Our target was Hemagglutinin, from Pseudomonadota.

Target sequence: MKNSVQKSSQQYQGQSVYKATDDVGEYIKKGDQFYLDGQHKDHLEVFDKRGNFRAVLNLDGSLNEAKTKAAEGRKFK

Starting nanobody, numbered straight along the chain: QVQLQESGGGLVQPGGSLRLSCAASGSISSFAVIGWYRQPPGKQREWVATIFVGDDTNYADSVKGRFAISRDNAKNTVYLQMNDLKPEDTAVYYCNAFGRRRNSWGQGTQVTVSS

Here is the predicted structure of the unmutated complex.
Amino acid sequence: MKNSVQKSSQQYQGQSVYKATDDVGEYIKKGDQFYLDGQHKDHLEVFDKRGNFRAVLNLDGSLNEAKTKAAEGRKFK
Amino acid sequence: QVQLQESGGGLVQPGGSLRLSCAASGSISSFAVIGWYRQPPGKQREWVATIFVGDDTNYADSVKGRFAISRDNAKNTVYLQMNDLKPEDTAVYYCNAFGRRRNSWGQGTQVTVSS
């Protein structure tokens, strides 16, 4: 079975940026990038390949609805 | 579908150590995030430790410095080394793997820390 995620050399706020090479769960799409939140380190922040915000996920892959709504419109540079 | 099976729980005295194992029925390298959670008696399940596919790790503050997560891809197994155990570490410990299309949970293993 092929890996669906690879660690990139890019870091954000001290956390490695991972890139999805296939869909990962319900909310991470092929081409997306994500990283562990640098402040509390208890959730994932997900952006598409162009840097548009997609979702905040808990570490088990479930949607964090409150943080997702709060992060609407963010851009990953 | 990958199935997860925890083992290694038991009764231990305060200050003791245990090593938990989470054996997967398939490749663990296909998961983005693998973690340990615990459910203390009468409380909600709480996060304990996480290991990413790139081997980055993170820990809850209450266990940092005492617990260590690791993995052996050849054996498709993730470990939780628990040192300096305290009564508040008493819980059912679950492993969880997040990747591909599904979120997988094990059935849990009981850890009891008591005099």
């Amino acid at each position: 079975m092929k890996n669906s995620v690879q660690k990139s050399s890019q870091q954000y706020q001290g956390q490695s940026v991972y890139k999805a090479t296939d869909d990962v769960g319900e909310y991470i799409k092929k081409g997306d990038q994500f990283y562990l939140d640098g402040q509390h380190k208890d959730h994932l922040e997900v952006f598409d390949k162009r840097g548009n915000f997609r979702a905040v996920l808990n570490l088990d892959g479930s949607l964090n609805e409150a943080k997702t709504k709060a992060a609407e419109g963010r851009k990953f540079k | 579908q990958v199935q997860l099976q925890e083992s290694g729980g038991g009764l231990v005295q305060p200050g003791g150590s245990l090593r938990l194992s989470c054996a997967a029925s398939g490749s663990i390298s296909s998961f983005a995030v693998i973690g340990w959670y615990r459910q203390p008696p009468g409380k909600q399940r709480e996060w304990v430790a996480t290991i990413f596919v790139g081997d980055d790790t993170n820990y809850a503050d209450s266990v940092k410095g005492r617990f260590a997560i690791s993995r052996d891809n050849a054996k498709n197994t993730v470990y939780l080394q628990m040192n300096d155990l305290k009564p508040e570490d008493t819980a059912v410990y679950y492993c969880n793997a997040f990747g591909r299309r599904r979120n997988s949970w094990g059935q849990g293993t009981q850890v009891t820390v008591s005099s």

Every structure and every binding effect reported here, however plausible, was computed and not measured.

The first candidate carried G54R/N103D, and it ranked worse than the starting design, which stayed the running best. Gly54 sits in the binder's CDR2 and had only loose contact with the target's Lys7 and Tyr18. Asn103, in CDR3, had used its side chain to hydrogen-bond the backbone of the target's Asp60. With both substitutions in place, the model gave no reliable placement, so the new contacts can't be read. One plausible problem was charge: Arg54 would have brought a positive group close to the target's Lys7.

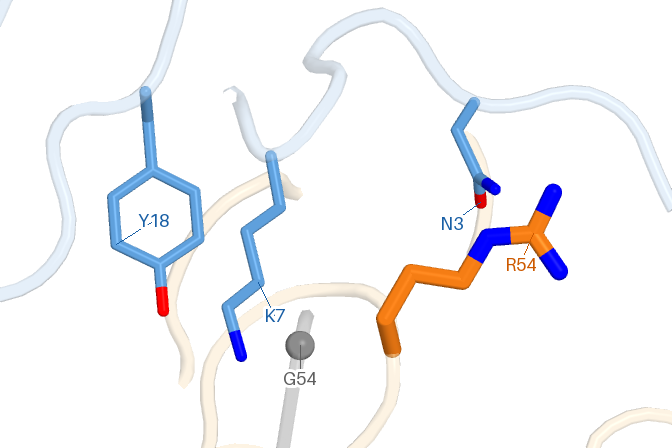
Close-up of G54R near the target's Asn3, Lys7 and Tyr18, with the old side chain in gray, the new one in orange and the target's residues in blue. Dashes in these pictures mark polar contacts in a single prediction; the discussion ignores those that don't recur across predictions.

Next came N58V/N96Y/R100N, which ranked level with the running best, so nothing was carried forward. In CDR2, Val58 still touched the target's Leu36 but lost Asn58's contact with Lys41 and its hydrogen bond to that residue's backbone. In CDR3, Tyr96 stayed against Asp60, as Asn96 had. Asn100 gave up Arg100's salt bridge with the target's Asp22, probably because its side chain is uncharged. The binder's Tyr37 and Phe98 picked up contacts with Asp60 and Leu44, which may have offset the losses.

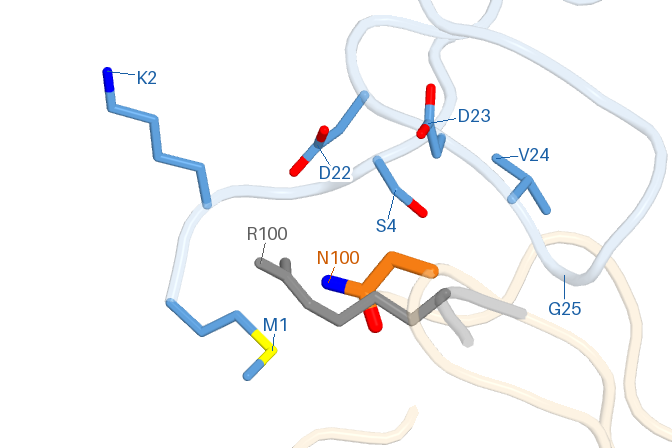
Close-up of R100N with the target's Met1, Lys2, Ser4, Asp22, Asp23, Val24 and Gly25.

The candidate with A32L/V53F was predicted to bind about as well as the running best, which was kept. Leu32, in CDR1, held Ala32's contact with the target's Val5 and added Met1 and Phe34, as a larger nonpolar side chain might. Phe53, in CDR2, left Val5 and Tyr18 for Met1 and Lys2. Elsewhere the binder's Phe98 lost contact with Val24 and Ile28, and Asn58 lost its hydrogen bond to Lys41. The gains and losses seem to have roughly balanced.

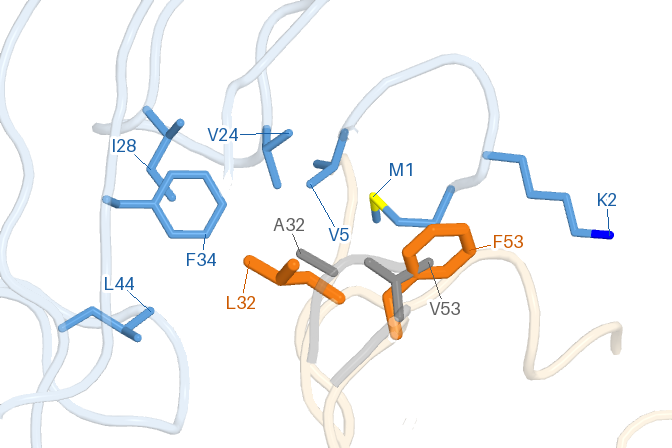
Close-up of A32L and V53F with the target's Met1, Lys2, Val5, Val24, Ile28, Phe34 and Leu44.

G54N/F98W/N103Y also scored on a par with the running best, and the starting design stayed in place. Asn54 formed firmer contacts with the target's Lys7 and Tyr18, including a hydrogen bond to Tyr18. Trp98 kept Phe98's neighbors, Val24, Ile28, Leu57, Asp60 and Gly61, and added Leu44 and Leu59; another large aromatic evidently fitted this mostly nonpolar patch. Tyr103 exchanged the hydrogen bond to Asp60's backbone for one to Gly61's. Against that, the binder's Asp56, Asn58 and Arg100 each lost a hydrogen bond.

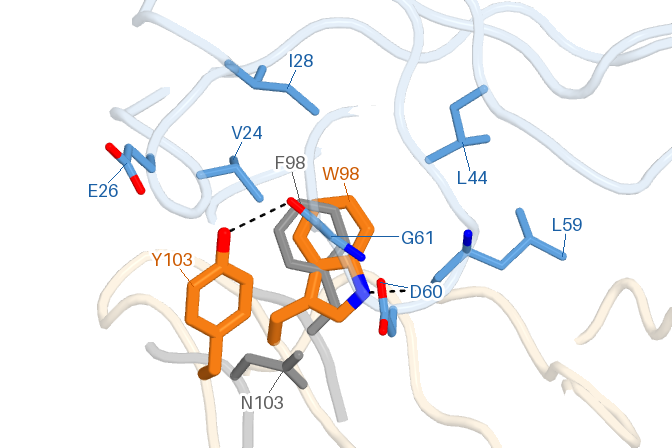
Close-up of F98W and N103Y with the target's Val24, Glu26, Ile28, Leu44, Leu59, Asp60 and Gly61.

With F52M/N96G, the candidate was a poorer predicted binder than the running best, and neither substitution was kept. Phe52, in CDR2, had rested against the target's Tyr18, Leu36 and Leu44, while Asn96 had touched Asp60 from CDR3. The model could not settle on a pose for the pair. Gly96 has no side chain with which to replace Asn96's contact, which may have contributed, but the two effects can't be separated.

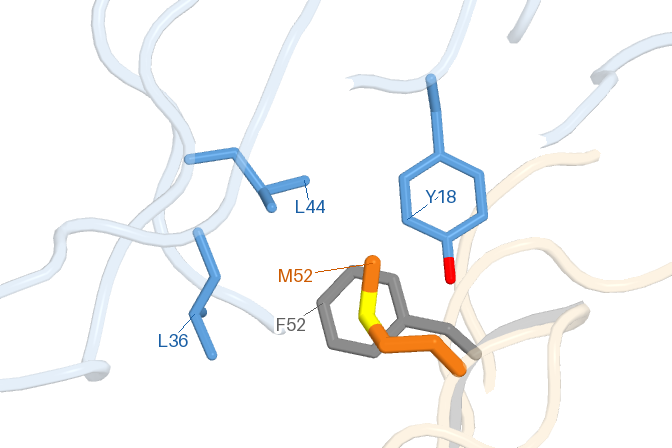
Close-up of F52M with the target's Tyr18, Leu36 and Leu44.

V33I/R100G left the predicted ranking essentially unchanged, and the running best stood. In CDR1, Ile33 made firmer contact with the target's Leu44 than Val33 had, in keeping with its slightly larger nonpolar side chain. Gly100 lost the salt bridge with Asp22 but kept the backbone-to-backbone hydrogen bond with Gly25. As with Asn100 earlier, losing that charge pair came with no clear penalty, though other substitutions were present both times.

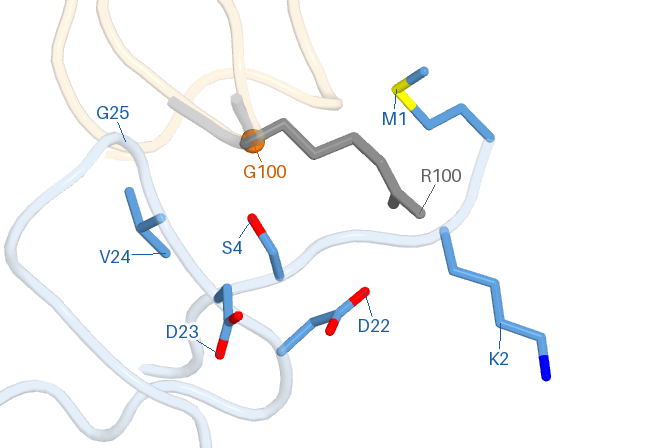
Close-up of R100G with the target's Met1, Lys2, Ser4, Asp22, Asp23, Val24 and Gly25.

The D56R/G99A/N103H candidate scored far below the running best and was dropped. Asp56, in CDR2, had formed a salt bridge with the target's Lys7 and hydrogen bonds to Ser16 and Tyr18. Gly99 had sat loosely by Val24 and Gly25, and Asn103 had bonded to Asp60's backbone. No trustworthy arrangement emerged for the trio. The likeliest single problem was Arg56, which would have put a positive charge where a negative one had paired with Lys7.

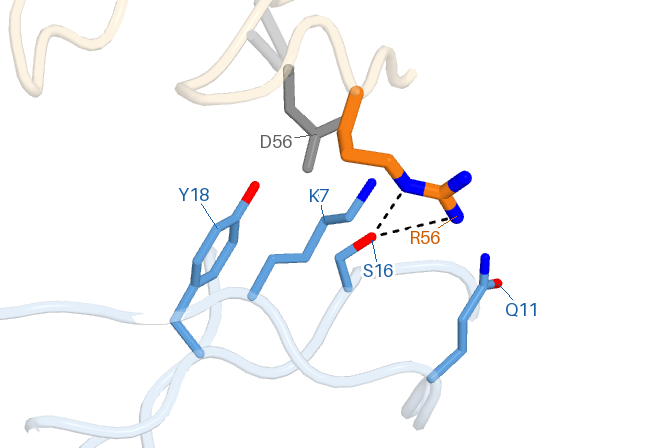
Close-up of D56R with the target's Lys7, Gln11, Ser16 and Tyr18.

S29D/F52R/F98L was predicted to diminish binding strongly, so the running best did not move. Ser29, in CDR1, had hydrogen-bonded the target's Asn3. Phe52 had lain against Tyr18, Leu36 and Leu44, and Phe98 against Val24, Ile28, Leu57, Asp60 and Gly61. The new complex was too uncertain to interpret. Putting a charged Arg52 beside two leucines looks like a poor match, but all three substitutions arrived together.

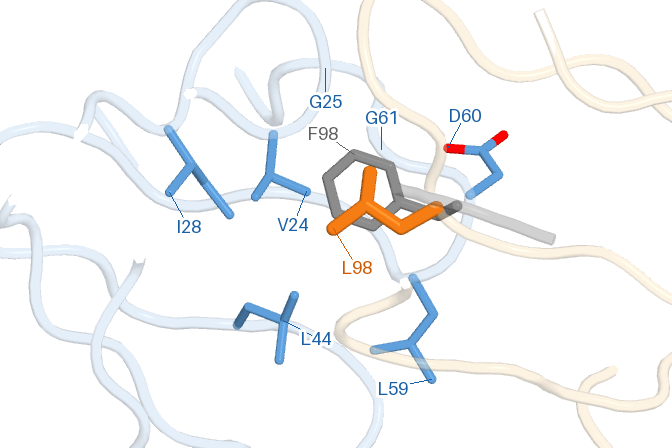
Close-up of F98L with the target's Val24, Gly25, Ile28, Leu44, Leu59, Asp60 and Gly61.

The candidate bearing N58F/F98Q ranked below the running best, which was retained. Asn58 had touched the target's Leu36 and Lys41 and hydrogen-bonded Lys41's backbone, a bond that Phe58's side chain cannot make. Gln98 replaced an aromatic side chain with a polar one beside Val24, Ile28 and Leu57. Either change could have hurt, and without a dependable pose the model doesn't say which mattered more.

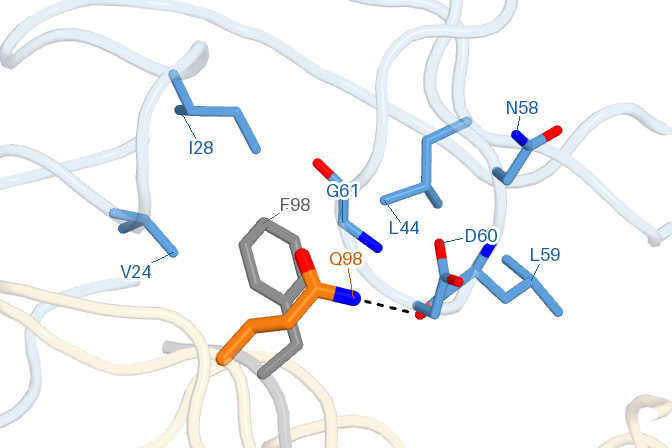
Close-up of F98Q with the target's Val24, Ile28, Leu44, Asn58, Leu59, Asp60 and Gly61.

G54M/D56L/R101G was predicted to bind far more weakly than the running best, and was set aside. Gly54 had been loosely placed near the target's Lys7 and Tyr18, and Arg101, in CDR3, near Gly25. Asp56 had held the salt bridge with Lys7. Leu56 is uncharged and could not have kept that pairing, which may explain part of the drop. The modelled placement was again unreliable.

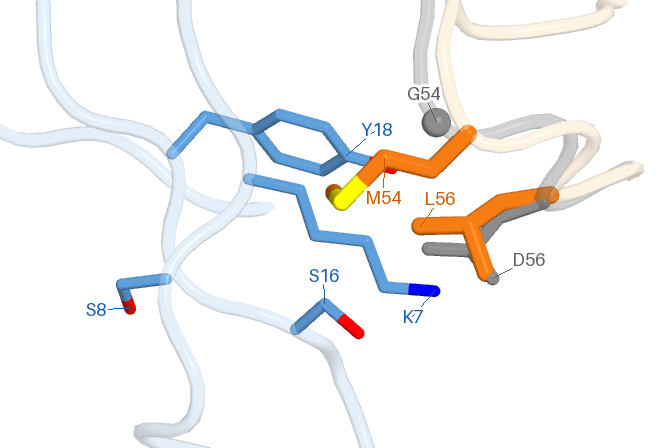
Close-up of G54M and D56L, laid onto the earlier design's pose, with the target's Lys7, Ser8, Ser16 and Tyr18.

F52L/N58S ranked far better than the running best and replaced it, so both substitutions were carried forward. Leu52 kept contact with the target's Tyr18 and Leu36 but gave up Leu44. Ser58 held on to Lys41 and the hydrogen bond to its backbone while leaving Leu36. Around them, the binder's Trp47 reached Asp42, Thr50 reached Leu59, and Gly54's backbone hydrogen-bonded Lys7; Asp56 lost its bond to Ser16. Perhaps the smaller side chains let the neighboring residues settle closer. The pair shares the credit.

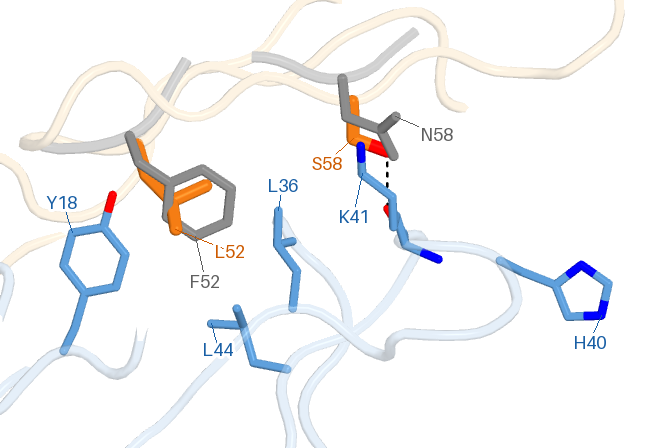
Close-up of F52L and N58S with the target's Tyr18, Leu36, His40, Lys41 and Leu44.

From this new running best, S58N/R102S was predicted to be a much poorer binder, and Ser58 and Arg102 stayed. Asn58 made the same listed contacts with the target's Lys41 as Ser58 had, and neither Arg102 nor Ser102, in CDR3, had a lasting contact with the target. The one recorded loss was a hydrogen bond from the backbone of the binder's Thr57 to Lys41. That seems too little to account for so large a drop, so the contacts leave this one largely unexplained.

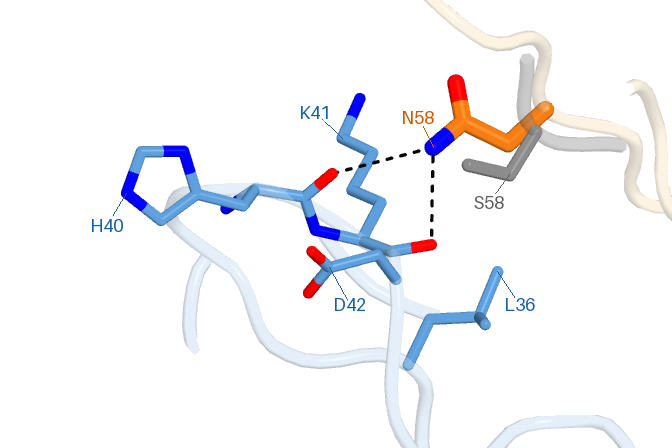
Close-up of S58N with the target's Leu36, His40, Lys41 and Asp42.

D56N/R100S scored lower than the running best, and neither substitution was adopted. Asn56 lost the salt bridge with the target's Lys7 and the hydrogen bond to Tyr18, keeping only loose contacts. Ser100 lost the salt bridge with Asp22, though it gained a backbone-to-backbone hydrogen bond with Gly25. Both new side chains are neutral, so two charge pairs disappeared at once, a reasonable explanation for the weaker prediction.

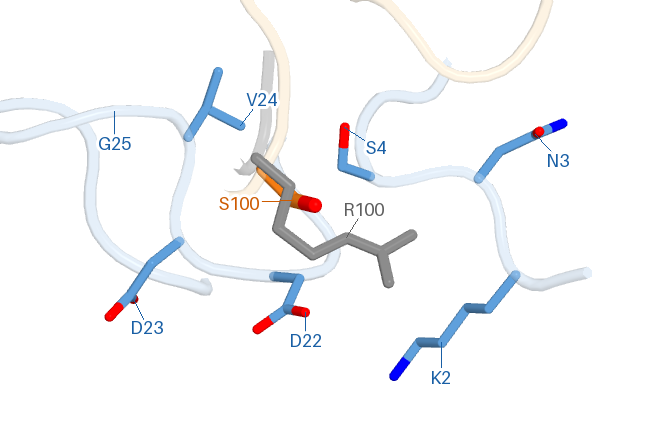
Close-up of R100S with the target's Lys2, Asn3, Ser4, Asp22, Asp23, Val24 and Gly25.

The S58E/F98R/R100Y candidate fell far behind the running best in the predicted ranking, and the design was left alone. Ser58 had contacted the target's Lys41, Phe98 had covered Val24, Ile28, Leu44, Asp60 and Gly61, and Arg100 had paired with Asp22. The model offered no pose worth reading in detail. Arg98 probably suited its patch badly, since it put a charge among Val24, Ile28 and Leu44. Glu58, by contrast, had a charge opposite to Lys41's, yet that did not rescue the combination.

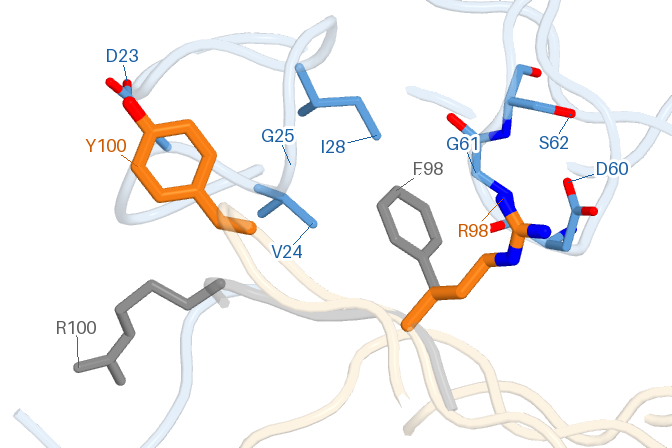
Close-up of F98R and R100Y, laid onto the earlier design's pose, with the target's Asp23, Val24, Gly25, Ile28, Asp60, Gly61 and Ser62.

F31L/V53I/R102M was predicted to boost binding and became the running best. In CDR1, Leu31 came loosely near the target's Ser4, where Phe31 had had no lasting contact. Ile53 touched Val5 only lightly, less than Val53 had, and Met102 came loosely near Gly25. Firmer gains appeared elsewhere: the binder's Ser30 made a backbone hydrogen bond to Ser4, and Tyr37 moved against Asp60. The direct contacts of the three new side chains don't explain the improvement, and it can't be assigned to any one of them.

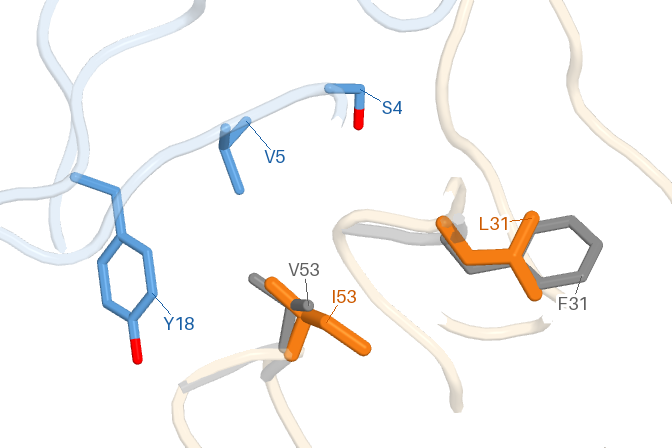
Close-up of F31L and V53I with the target's Ser4, Val5 and Tyr18.

S30R/D56E/M102Y ranked far worse than the running best, which therefore kept Ser30, Asp56 and Met102. Arg30 touched the target's Met1 but lost the backbone hydrogen bond to Ser4. Glu56 bonded to Ser16 and Tyr18, yet lost the salt bridge with Lys7 even though it is also acidic; its longer side chain may have fitted less well. Tyr102 had no steady contact. Ile53 gained contacts, but the binder's Ala32, Gly54 and Thr57 lost theirs.

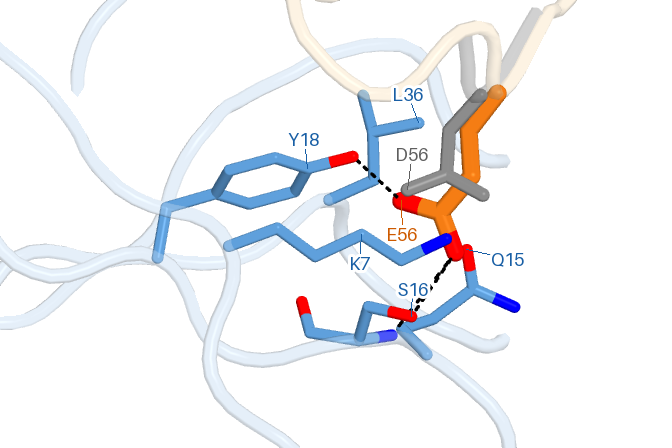
Close-up of D56E with the target's Lys7, Gln15, Ser16, Tyr18 and Leu36.

That left the candidate with F31L/V53I/R102M, built on F52L/N58S, as the best overall, and it was predicted to bind far more tightly than the starting design.

Final sequence: QVQLQESGGGLVQPGGSLRLSCAASGSISSLAVIGWYRQPPGKQREWVATILIGDDTSYADSVKGRFAISRDNAKNTVYLQMNDLKPEDTAVYYCNAFGRRMNSWGQGTQVTVSS

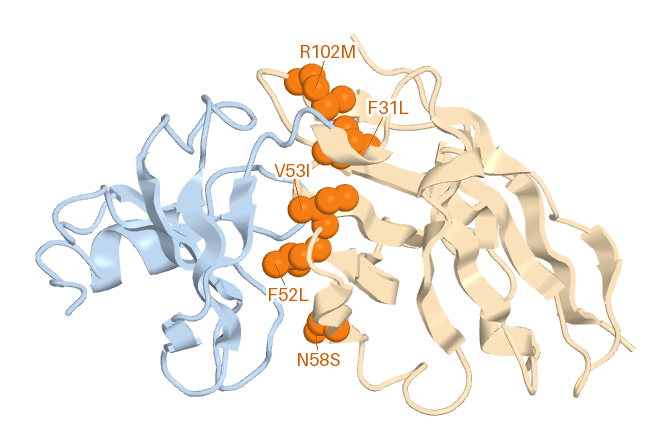
The whole final complex, with the target in pale blue, the binder in pale orange and the side chains that differ from the start as orange spheres.

So what does this target want from a binder? The predictions favor Asp at position 56, facing the target's Lys7 and Tyr18. Arg, Leu, Asn and even Glu all appeared there in candidates that ranked lower, though never alone. Nearby, position 54 is best kept small: Asn was tolerated, while Arg and Met came with losses. Adding positive charge near Lys7 looks especially unwise.

Position 98 calls for a large aromatic side chain against Val24, Leu44, Asp60 and Gly61. Trp held level with Phe, whereas Leu, Gln and Arg all sat in losing combinations. Position 52 favors a nonpolar side chain against Tyr18 and Leu36, with Leu the best supported; Met and Arg appeared in poorer candidates. At position 58, a small polar Ser that bonds to Lys41's backbone looks best. Phe and Glu fared badly in company, and Asn did too when it was put back alongside R102S.

Other positions are less settled. Arg100 pairs with Asp22, but Asn and Gly there cost nothing clear in their combinations. Asn103 bonds to Asp60's backbone, and Tyr was an acceptable stand-in, while Asp and His came with losses. Leu31, Ile53 and Met102 arrived together in a better design, so they are worth keeping as a set until each has been tested alone.